The starting design is a 67-residue helical minibinder aimed at a CdiI immunity protein domain-containing protein. All structures here are computed rather than measured, as is every verdict on whether a change strengthens, weakens or maintains binding.

Target sequence: MSLELPPEGEPVGFRPSDLPHHATDPGVEAFFRYALSHEFVRDLPEYRADTRRVGPVFGRHLREAFEYLLRERPCDVIDWSRLTRVAFEDEARLYDYLRGVFDHLFGDRPEPPVPPDPEAPPPDWVDLLWS

Starting binder: MSPEEQEYIRIRSAYYLEKVFNLVMEKKAKEAHEAYEEFKKEVPIPPNLEFVVILKERFLKRVEEDQ

Predicted starting complex, target first:
Amino acid sequence: MSLELPPEGEPVGFRPSDLPHHATDPGVEAFFRYALSHEFVRDLPEYRADTRRVGPVFGRHLREAFEYLLRERPCDVIDWSRLTRVAFEDEARLYDYLRGVFDHLFGDRPEPPVPPDPEAPPPDWVDLLWS
Amino acid sequence: MSPEEQEYIRIRSAYYLEKVFNLVMEKKAKEAHEAYEEFKKEVPIPPNLEFVVILKERFLKRVEEDQ
């Protein structure tokens, strides 16, 4: 069964190719898609250490990708769920979380933010998406 | 590096990263290791792939710990 196309005149939702450095640094999309995935996001402090060990170029690329996300807010909860399989209740919670991740990776936040529990019931909009 | 070479490396590294990830999710440790070895043989590791390699190694480590 084909998915329905979005309405005419509106952009298709956020795509990883919209991220700064996507074309030249495969680690940027990989960080969002896999390190922040529902399966591995619990290891975020380890990925912070990995980012620092890789070095300042990757760190700068990733920081700029986060700055883009936080500034432009291009990603809604559906886009984020498609990318990471983590379902936030609404955009406010998503972007509060992303700010927390940014502060943990690059700022003074000593503990990672807590994402939604993957074992908890999904938000209501997940059922509406499939209905 | 040329744009064409960058695109090839991006596509192949993304292919192998997804392949290893899915095999880890399926708890197929040997197959995940084999896919990672194929990746290392087929894709030169330029400096901008180091995080991708780290991710693949952590995926393999996770599946071994779940054994």

The binder lays its first and third helices against a mostly helical face of the target. From helix 1, Leu17, Glu18 and Phe21 gather around the target's Tyr34. From helix 3, Phe51, Leu55 and Phe59 cover a hydrophobic stretch that includes target Ala30, Phe31, Tyr34, Ala35, Phe40 and Tyr47, while Arg58 and Arg62 pair with acidic residues nearby. Each trial mutates the binder and is compared with the incumbent, the best design so far.

What do Lys30Glu and Glu50Tyr do in trial 1?

Result: The pair is predicted to be neutral, so the incumbent stays. Binder position 30, on helix 2, makes no lasting contact with either charge. Glu50 rested against the target's Val54, and the tyrosine finds no steady partner here, suggesting that this contact contributes little.

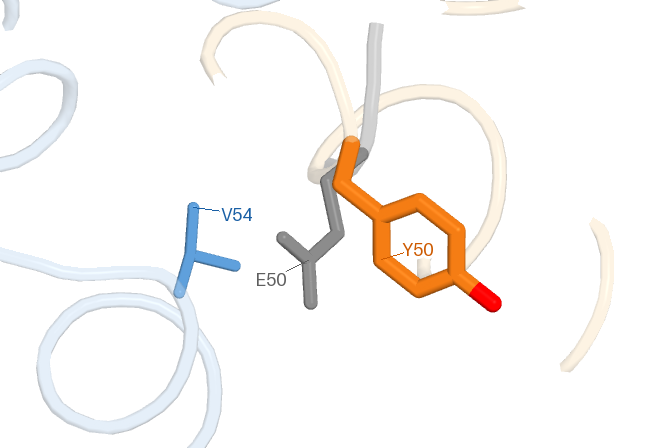
Glu50Tyr near target Val54, with the old side chain in gray, the new one in orange and the target in blue. The close-ups each come from a single predicted structure, whose polar contacts are dashed; a bond that most other predictions lack is treated as absent in the text.

How does trial 2 fare with Glu18Phe and Leu55Val?

Result: Predicted binding is weaker, and the variant cannot be placed reliably. Glu18 hydrogen-bonded to target Tyr34, which a phenylalanine side chain cannot do. Leu55 lay against target Ala30, Ala35 and Tyr47, and the shorter valine may fail to fill that space.

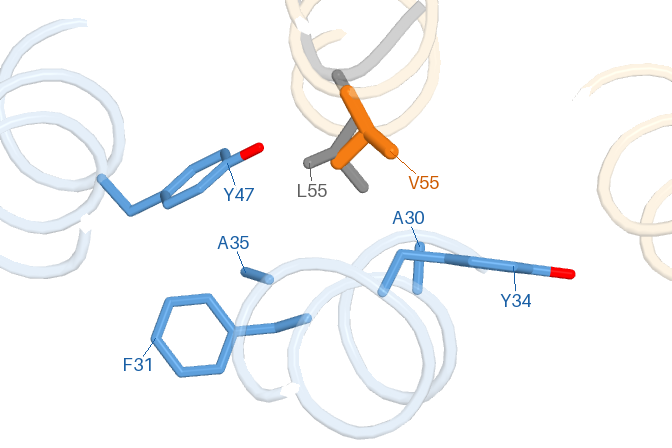
Leu55Val among target Ala30, Phe31, Tyr34, Ala35 and Tyr47.

What follows from Phe59Val and Arg62Tyr in trial 3?

Result: The modelled interface deteriorates, leaving the binding mode uncertain. Phe59 met the rings of target Tyr34 and Phe40, where valine offers much less surface. Arg62 formed salt bridges with Glu39 and Asp43 in a target loop and hydrogen-bonded to the Glu39 backbone. A neutral tyrosine cannot replace that charge pairing.

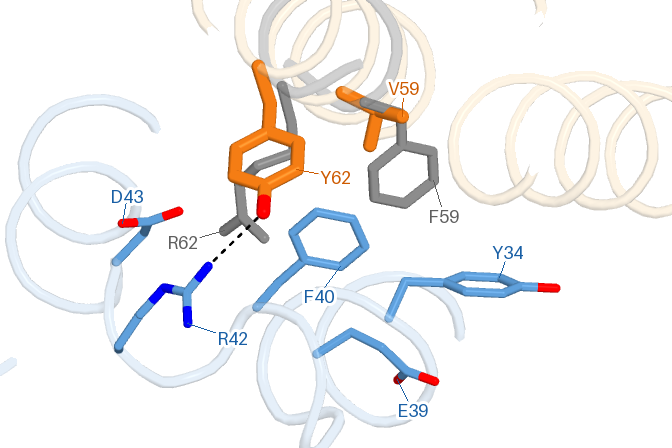
Arg62Tyr and Phe59Val beside target Tyr34, Glu39, Phe40, Arg42 and Asp43.

Trial 4 combines Phe51Leu with Phe59Glu. How does it compare?

Result: This is a poorer predicted binder, with no dependable pose. Phe51, on helix 3, nestled among target Phe31, Tyr47, Asp50, Val54 and Phe58. Leucine may underfill that largely hydrophobic pocket, while Glu59 would bring a charge to a spot lined by aromatic rings.

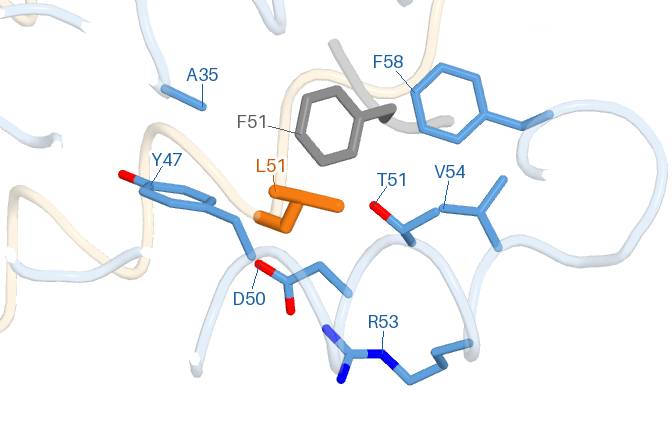
Phe51Leu, overlaid on the incumbent's pose, with target Tyr47, Asp50, Val54 and Phe58.

What about Glu18Leu and Arg58Ala in trial 5?

Result: Predicted affinity is lower, and the complex is poorly defined. Leucine cannot keep the side-chain hydrogen bond to target Tyr34, and alanine cannot keep Arg58's salt bridges to target Glu46 and Asp50. Either loss could be responsible.

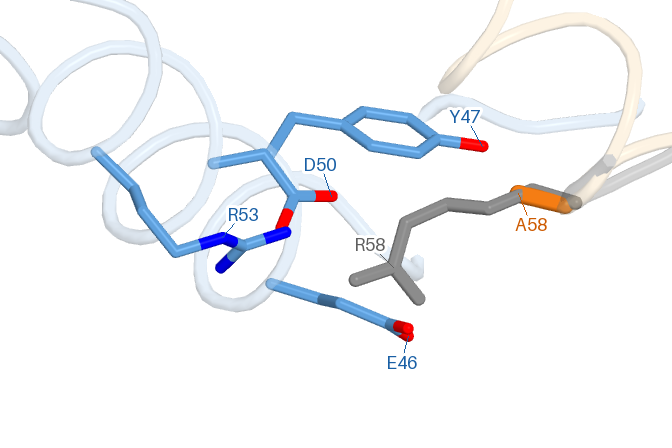
Arg58Ala facing target Glu46, Tyr47, Asp50 and Arg53.

Where do Phe21Ile, Val52Ile and Leu55Val take trial 6?

Result: The set is predicted to be deleterious, and no clear docking emerges. Phe21 lay against target Tyr34 and Phe40, and Val52 against Pro26. All the replacements are hydrophobic, so shape probably matters here as well as greasiness.

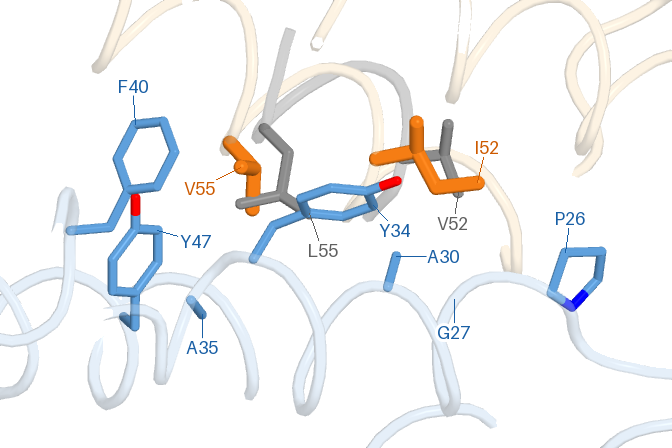
Leu55Val and Val52Ile near target Pro26, Ala30, Tyr34, Ala35 and Tyr47.

How do Ile54Val and Arg58Lys play out in trial 7?

Result: The modelled interface improves, and this becomes the incumbent. The binder's Val54 touches target Asp50, as isoleucine did. Lys58 retains the salt bridges to target Glu46 and Asp50 and the contact with Tyr47, but avoids arginine's close approach to the target's positive Arg53. Reduced repulsion may explain the gain, though the two mutations are not separated. It comes even as Phe51 loses touch with target Asp50, and Leu55 with Tyr47.

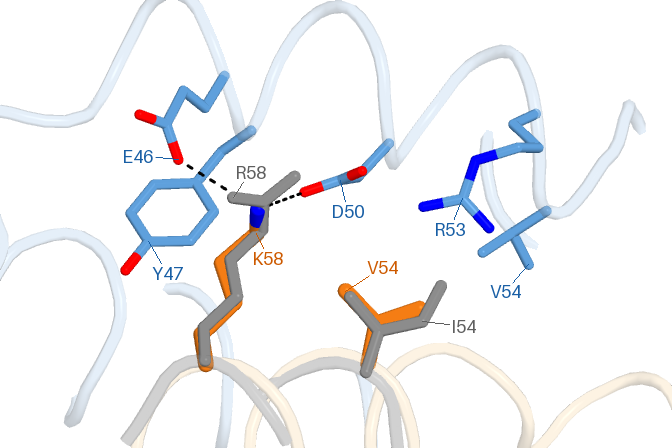
Arg58Lys and Ile54Val opposite target Glu46, Tyr47, Asp50 and Arg53.

What happens with Leu49Pro, Val54Ala and Phe59Thr in trial 8?

Result: Predicted binding is much weaker, with no trustworthy placement. Leu49 touched target Asp25 and Pro26, and proline could disturb the early part of helix 3. The other mutations shrink the side chains facing target Asp50 and the Tyr34/Phe40 pair.

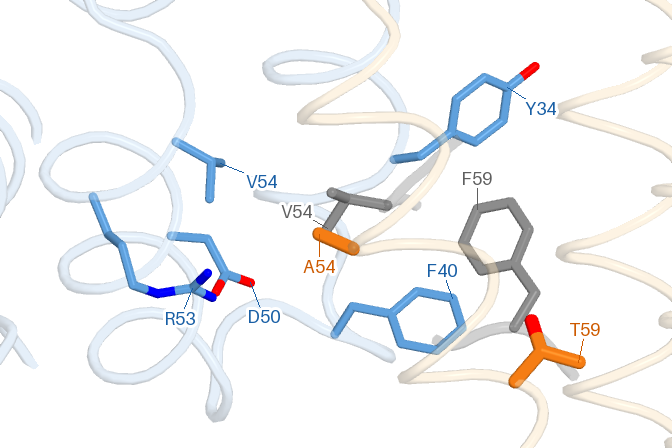
Phe59Thr and Val54Ala with target Tyr34, Phe40, Asp50, Arg53 and Val54.

Trial 9 brings in Val54Ile and Leu55Arg. What is the effect?

Result: The modelled interface deteriorates sharply and its geometry becomes unreliable. Ile54 restores a starting residue opposite target Asp50, so suspicion falls mainly on Arg55. It would force a long, charged side chain into leucine's place against target Ala30, Tyr34 and Ala35.

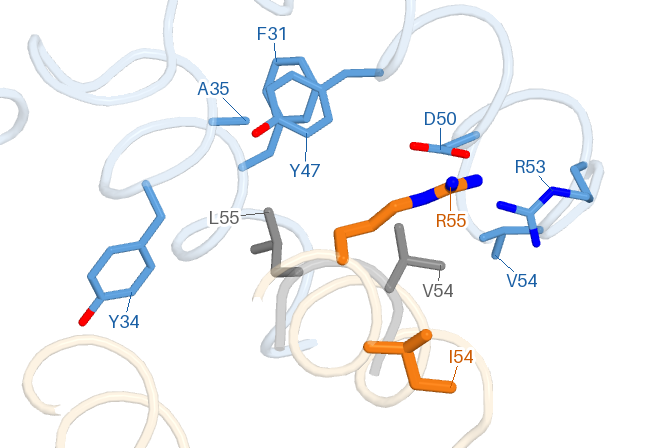
Leu55Arg and Val54Ile, superimposed on the incumbent's pose, near target Tyr34, Ala35, Tyr47 and Asp50.

What comes of Met25Trp, Phe51Val and Leu55Gln in trial 10?

Result: The variant is a far poorer predicted binder and finds no convincing seat. Tryptophan adds bulk where Met25 met target Glu39. Valine probably leaves a gap beside target Phe31, Val54 and Phe58, and glutamine puts a polar amide into Leu55's nonpolar niche.

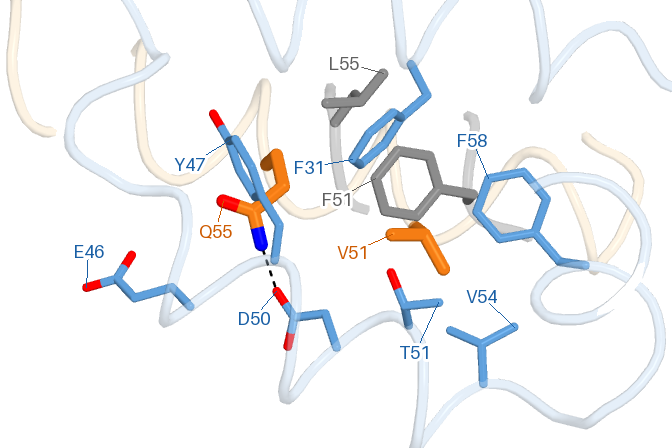
Phe51Val and Leu55Gln by target Phe31, Tyr47, Val54 and Phe58.

How does trial 11 turn out with Ser13Thr, Pro46Lys and Glu50Tyr?

Result: Predicted affinity is much higher, making this the new incumbent. On helix 1, Ser13 only grazed target Pro26, whereas threonine, with its extra methyl group, rests against it. Binder position 46, in a loop, stays clear of the target, and Tyr50 keeps glutamate's contact with target Val54. Met25 also gains target Phe40, and Phe51 regains Tyr47. The earlier variant carrying Glu50Tyr was neutral, which hints at a role for the other mutations without isolating either.

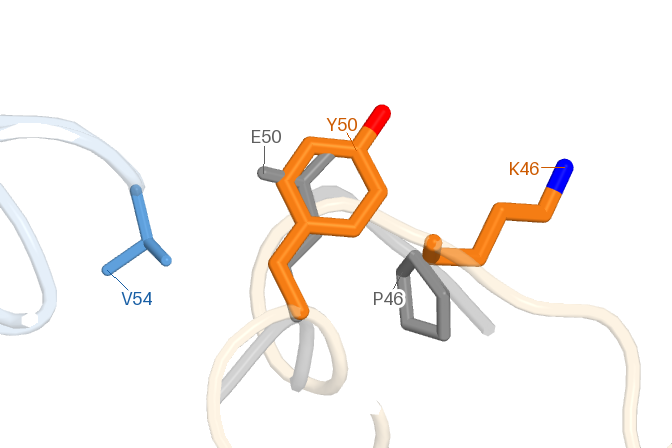
Glu50Tyr and Pro46Lys, with target Val54.

And Leu17Glu with Val54Thr, in trial 12?

Result: These are predicted to be strongly deleterious, and the pose is left in doubt. Leu17 leaned on target Tyr34, and a carboxylate is probably a poor substitute against that ring. Threonine keeps valine's shape opposite target Asp50, but is more polar.

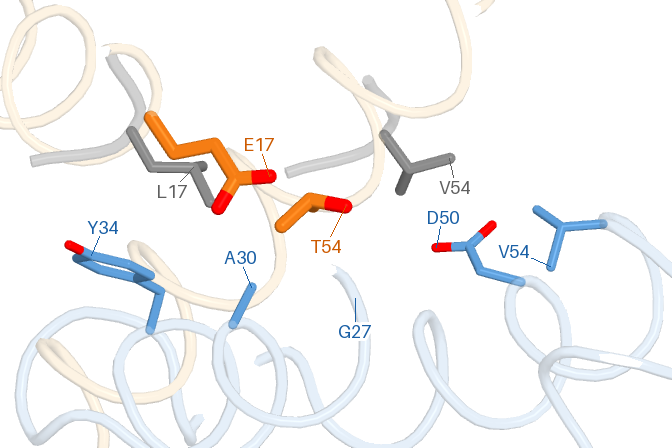
Val54Thr and Leu17Glu, laid onto the incumbent's pose, near target Ala30, Tyr34, Asp50 and Val54.

What do Phe21Leu and Leu55Asp yield in trial 13?

Result: Predicted binding falls steeply, with no settled arrangement. Leu21 lacks the ring that met target Tyr34 and Phe40. Asp55 would bury a negative charge against target Ala30, Ala35 and Tyr47, which is likely to be costly.

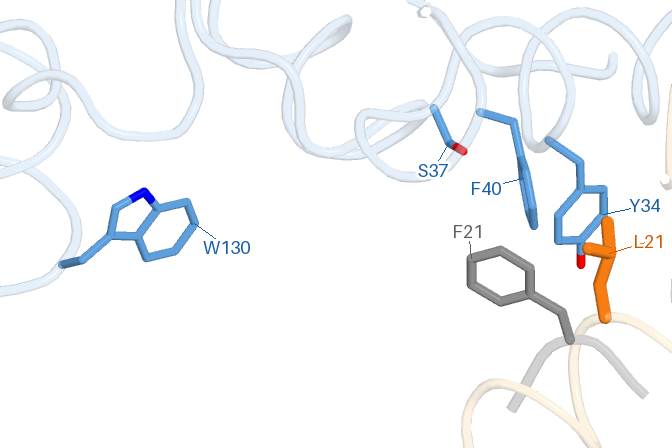
Phe21Leu next to target Tyr34, Ser37, Phe40 and Trp130.

Trial 14 makes Gln6Arg, Leu55His and Lys58Arg. How does it do?

Result: Predicted affinity is far lower, and the model cannot position the binder with confidence. Gln6 merely brushed target Ala23 and Thr24, and Arg58 returns a residue that already paired with target Glu46 and Asp50 at the start. The likeliest cause is histidine's polar ring in the space Leu55 filled.

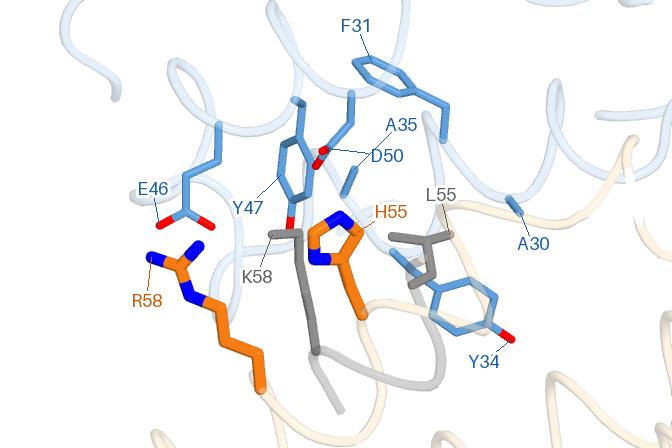
Leu55His and Lys58Arg, overlaid on the incumbent's pose, with target Ala30, Ala35, Glu46, Tyr47 and Asp50.

What is the outcome of Phe21Trp and Val52Thr in trial 15?

Result: The modelled interface deteriorates greatly, and no firm pose remains. Tryptophan is aromatic but may not fit as Phe21 did against target Tyr34 and Phe40. Threonine, meanwhile, introduces a hydroxyl where Val52 made a nonpolar contact with target Pro26.

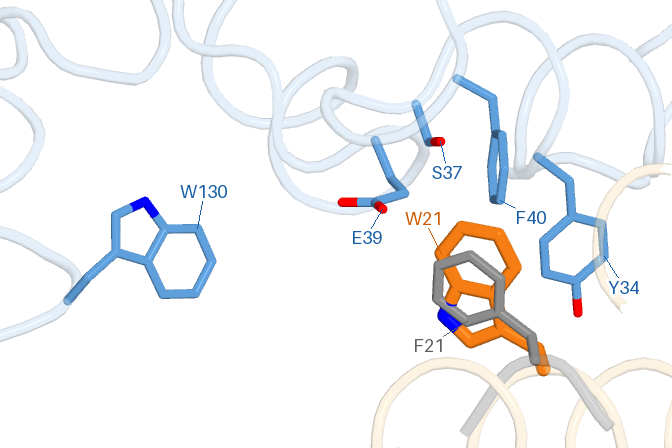
Phe21Trp beside target Tyr34, Ser37, Glu39, Phe40 and Trp130.

How do Ile11Lys and Lys56Phe perform in trial 16?

Result: The pair is predicted to be strongly beneficial and is carried forward. Neither position, on helices 1 and 3 respectively, holds a contact with the target before or after. Elsewhere, Phe21 gains target Arg85, and Phe51 trades target Tyr47 for Thr51. These shifts do not explain so large a gain, which may come indirectly from how the binder's helices settle.

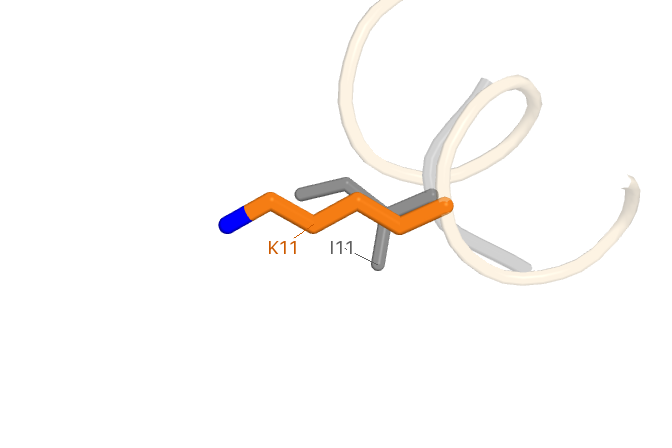
Ile11Lys, with no target residue near enough to be drawn.

That last incumbent is the best design overall, a far better predicted binder than the start, with a confidently modelled interface. It carries Ile11Lys, Ser13Thr, Pro46Lys, Glu50Tyr, Ile54Val, Lys56Phe and Arg58Lys.

Final binder: MSPEEQEYIRKRTAYYLEKVFNLVMEKKAKEAHEAYEEFKKEVPIKPNLYFVVVLFEKFLKRVEEDQ

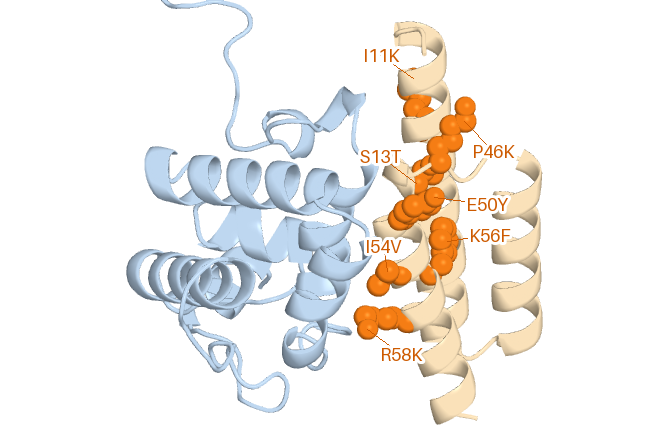
The final complex, with the target in pale blue, the binder in pale orange and side chains that differ from the start as orange spheres.

So what does this target want? Every trial changed several residues, so lessons about single positions are inferences. The predictions favor a closely fitted hydrophobic center on the binder: phenylalanines at 21 and 59 against target Tyr34 and Phe40, another at 51 against target Phe31 and Phe58, leucine at 17 beside target Tyr34, and leucine at 55 over target Ala30 and Ala35. Every variant that altered one of these fared worse.

Around that center, the predictions favor Glu18 to hydrogen-bond with target Tyr34, and Thr13, Leu49 and Val52 to cover target Pro26. They also favor positive side chains facing the acidic rim: Lys58 for target Glu46 and Asp50, and Arg62 for target Asp43. They argue against putting charged or polar groups in the center, resizing its aromatic residues, or giving up the salt bridges. The gains came from conservative swaps at the edge and changes outside the interface, with the central residues kept.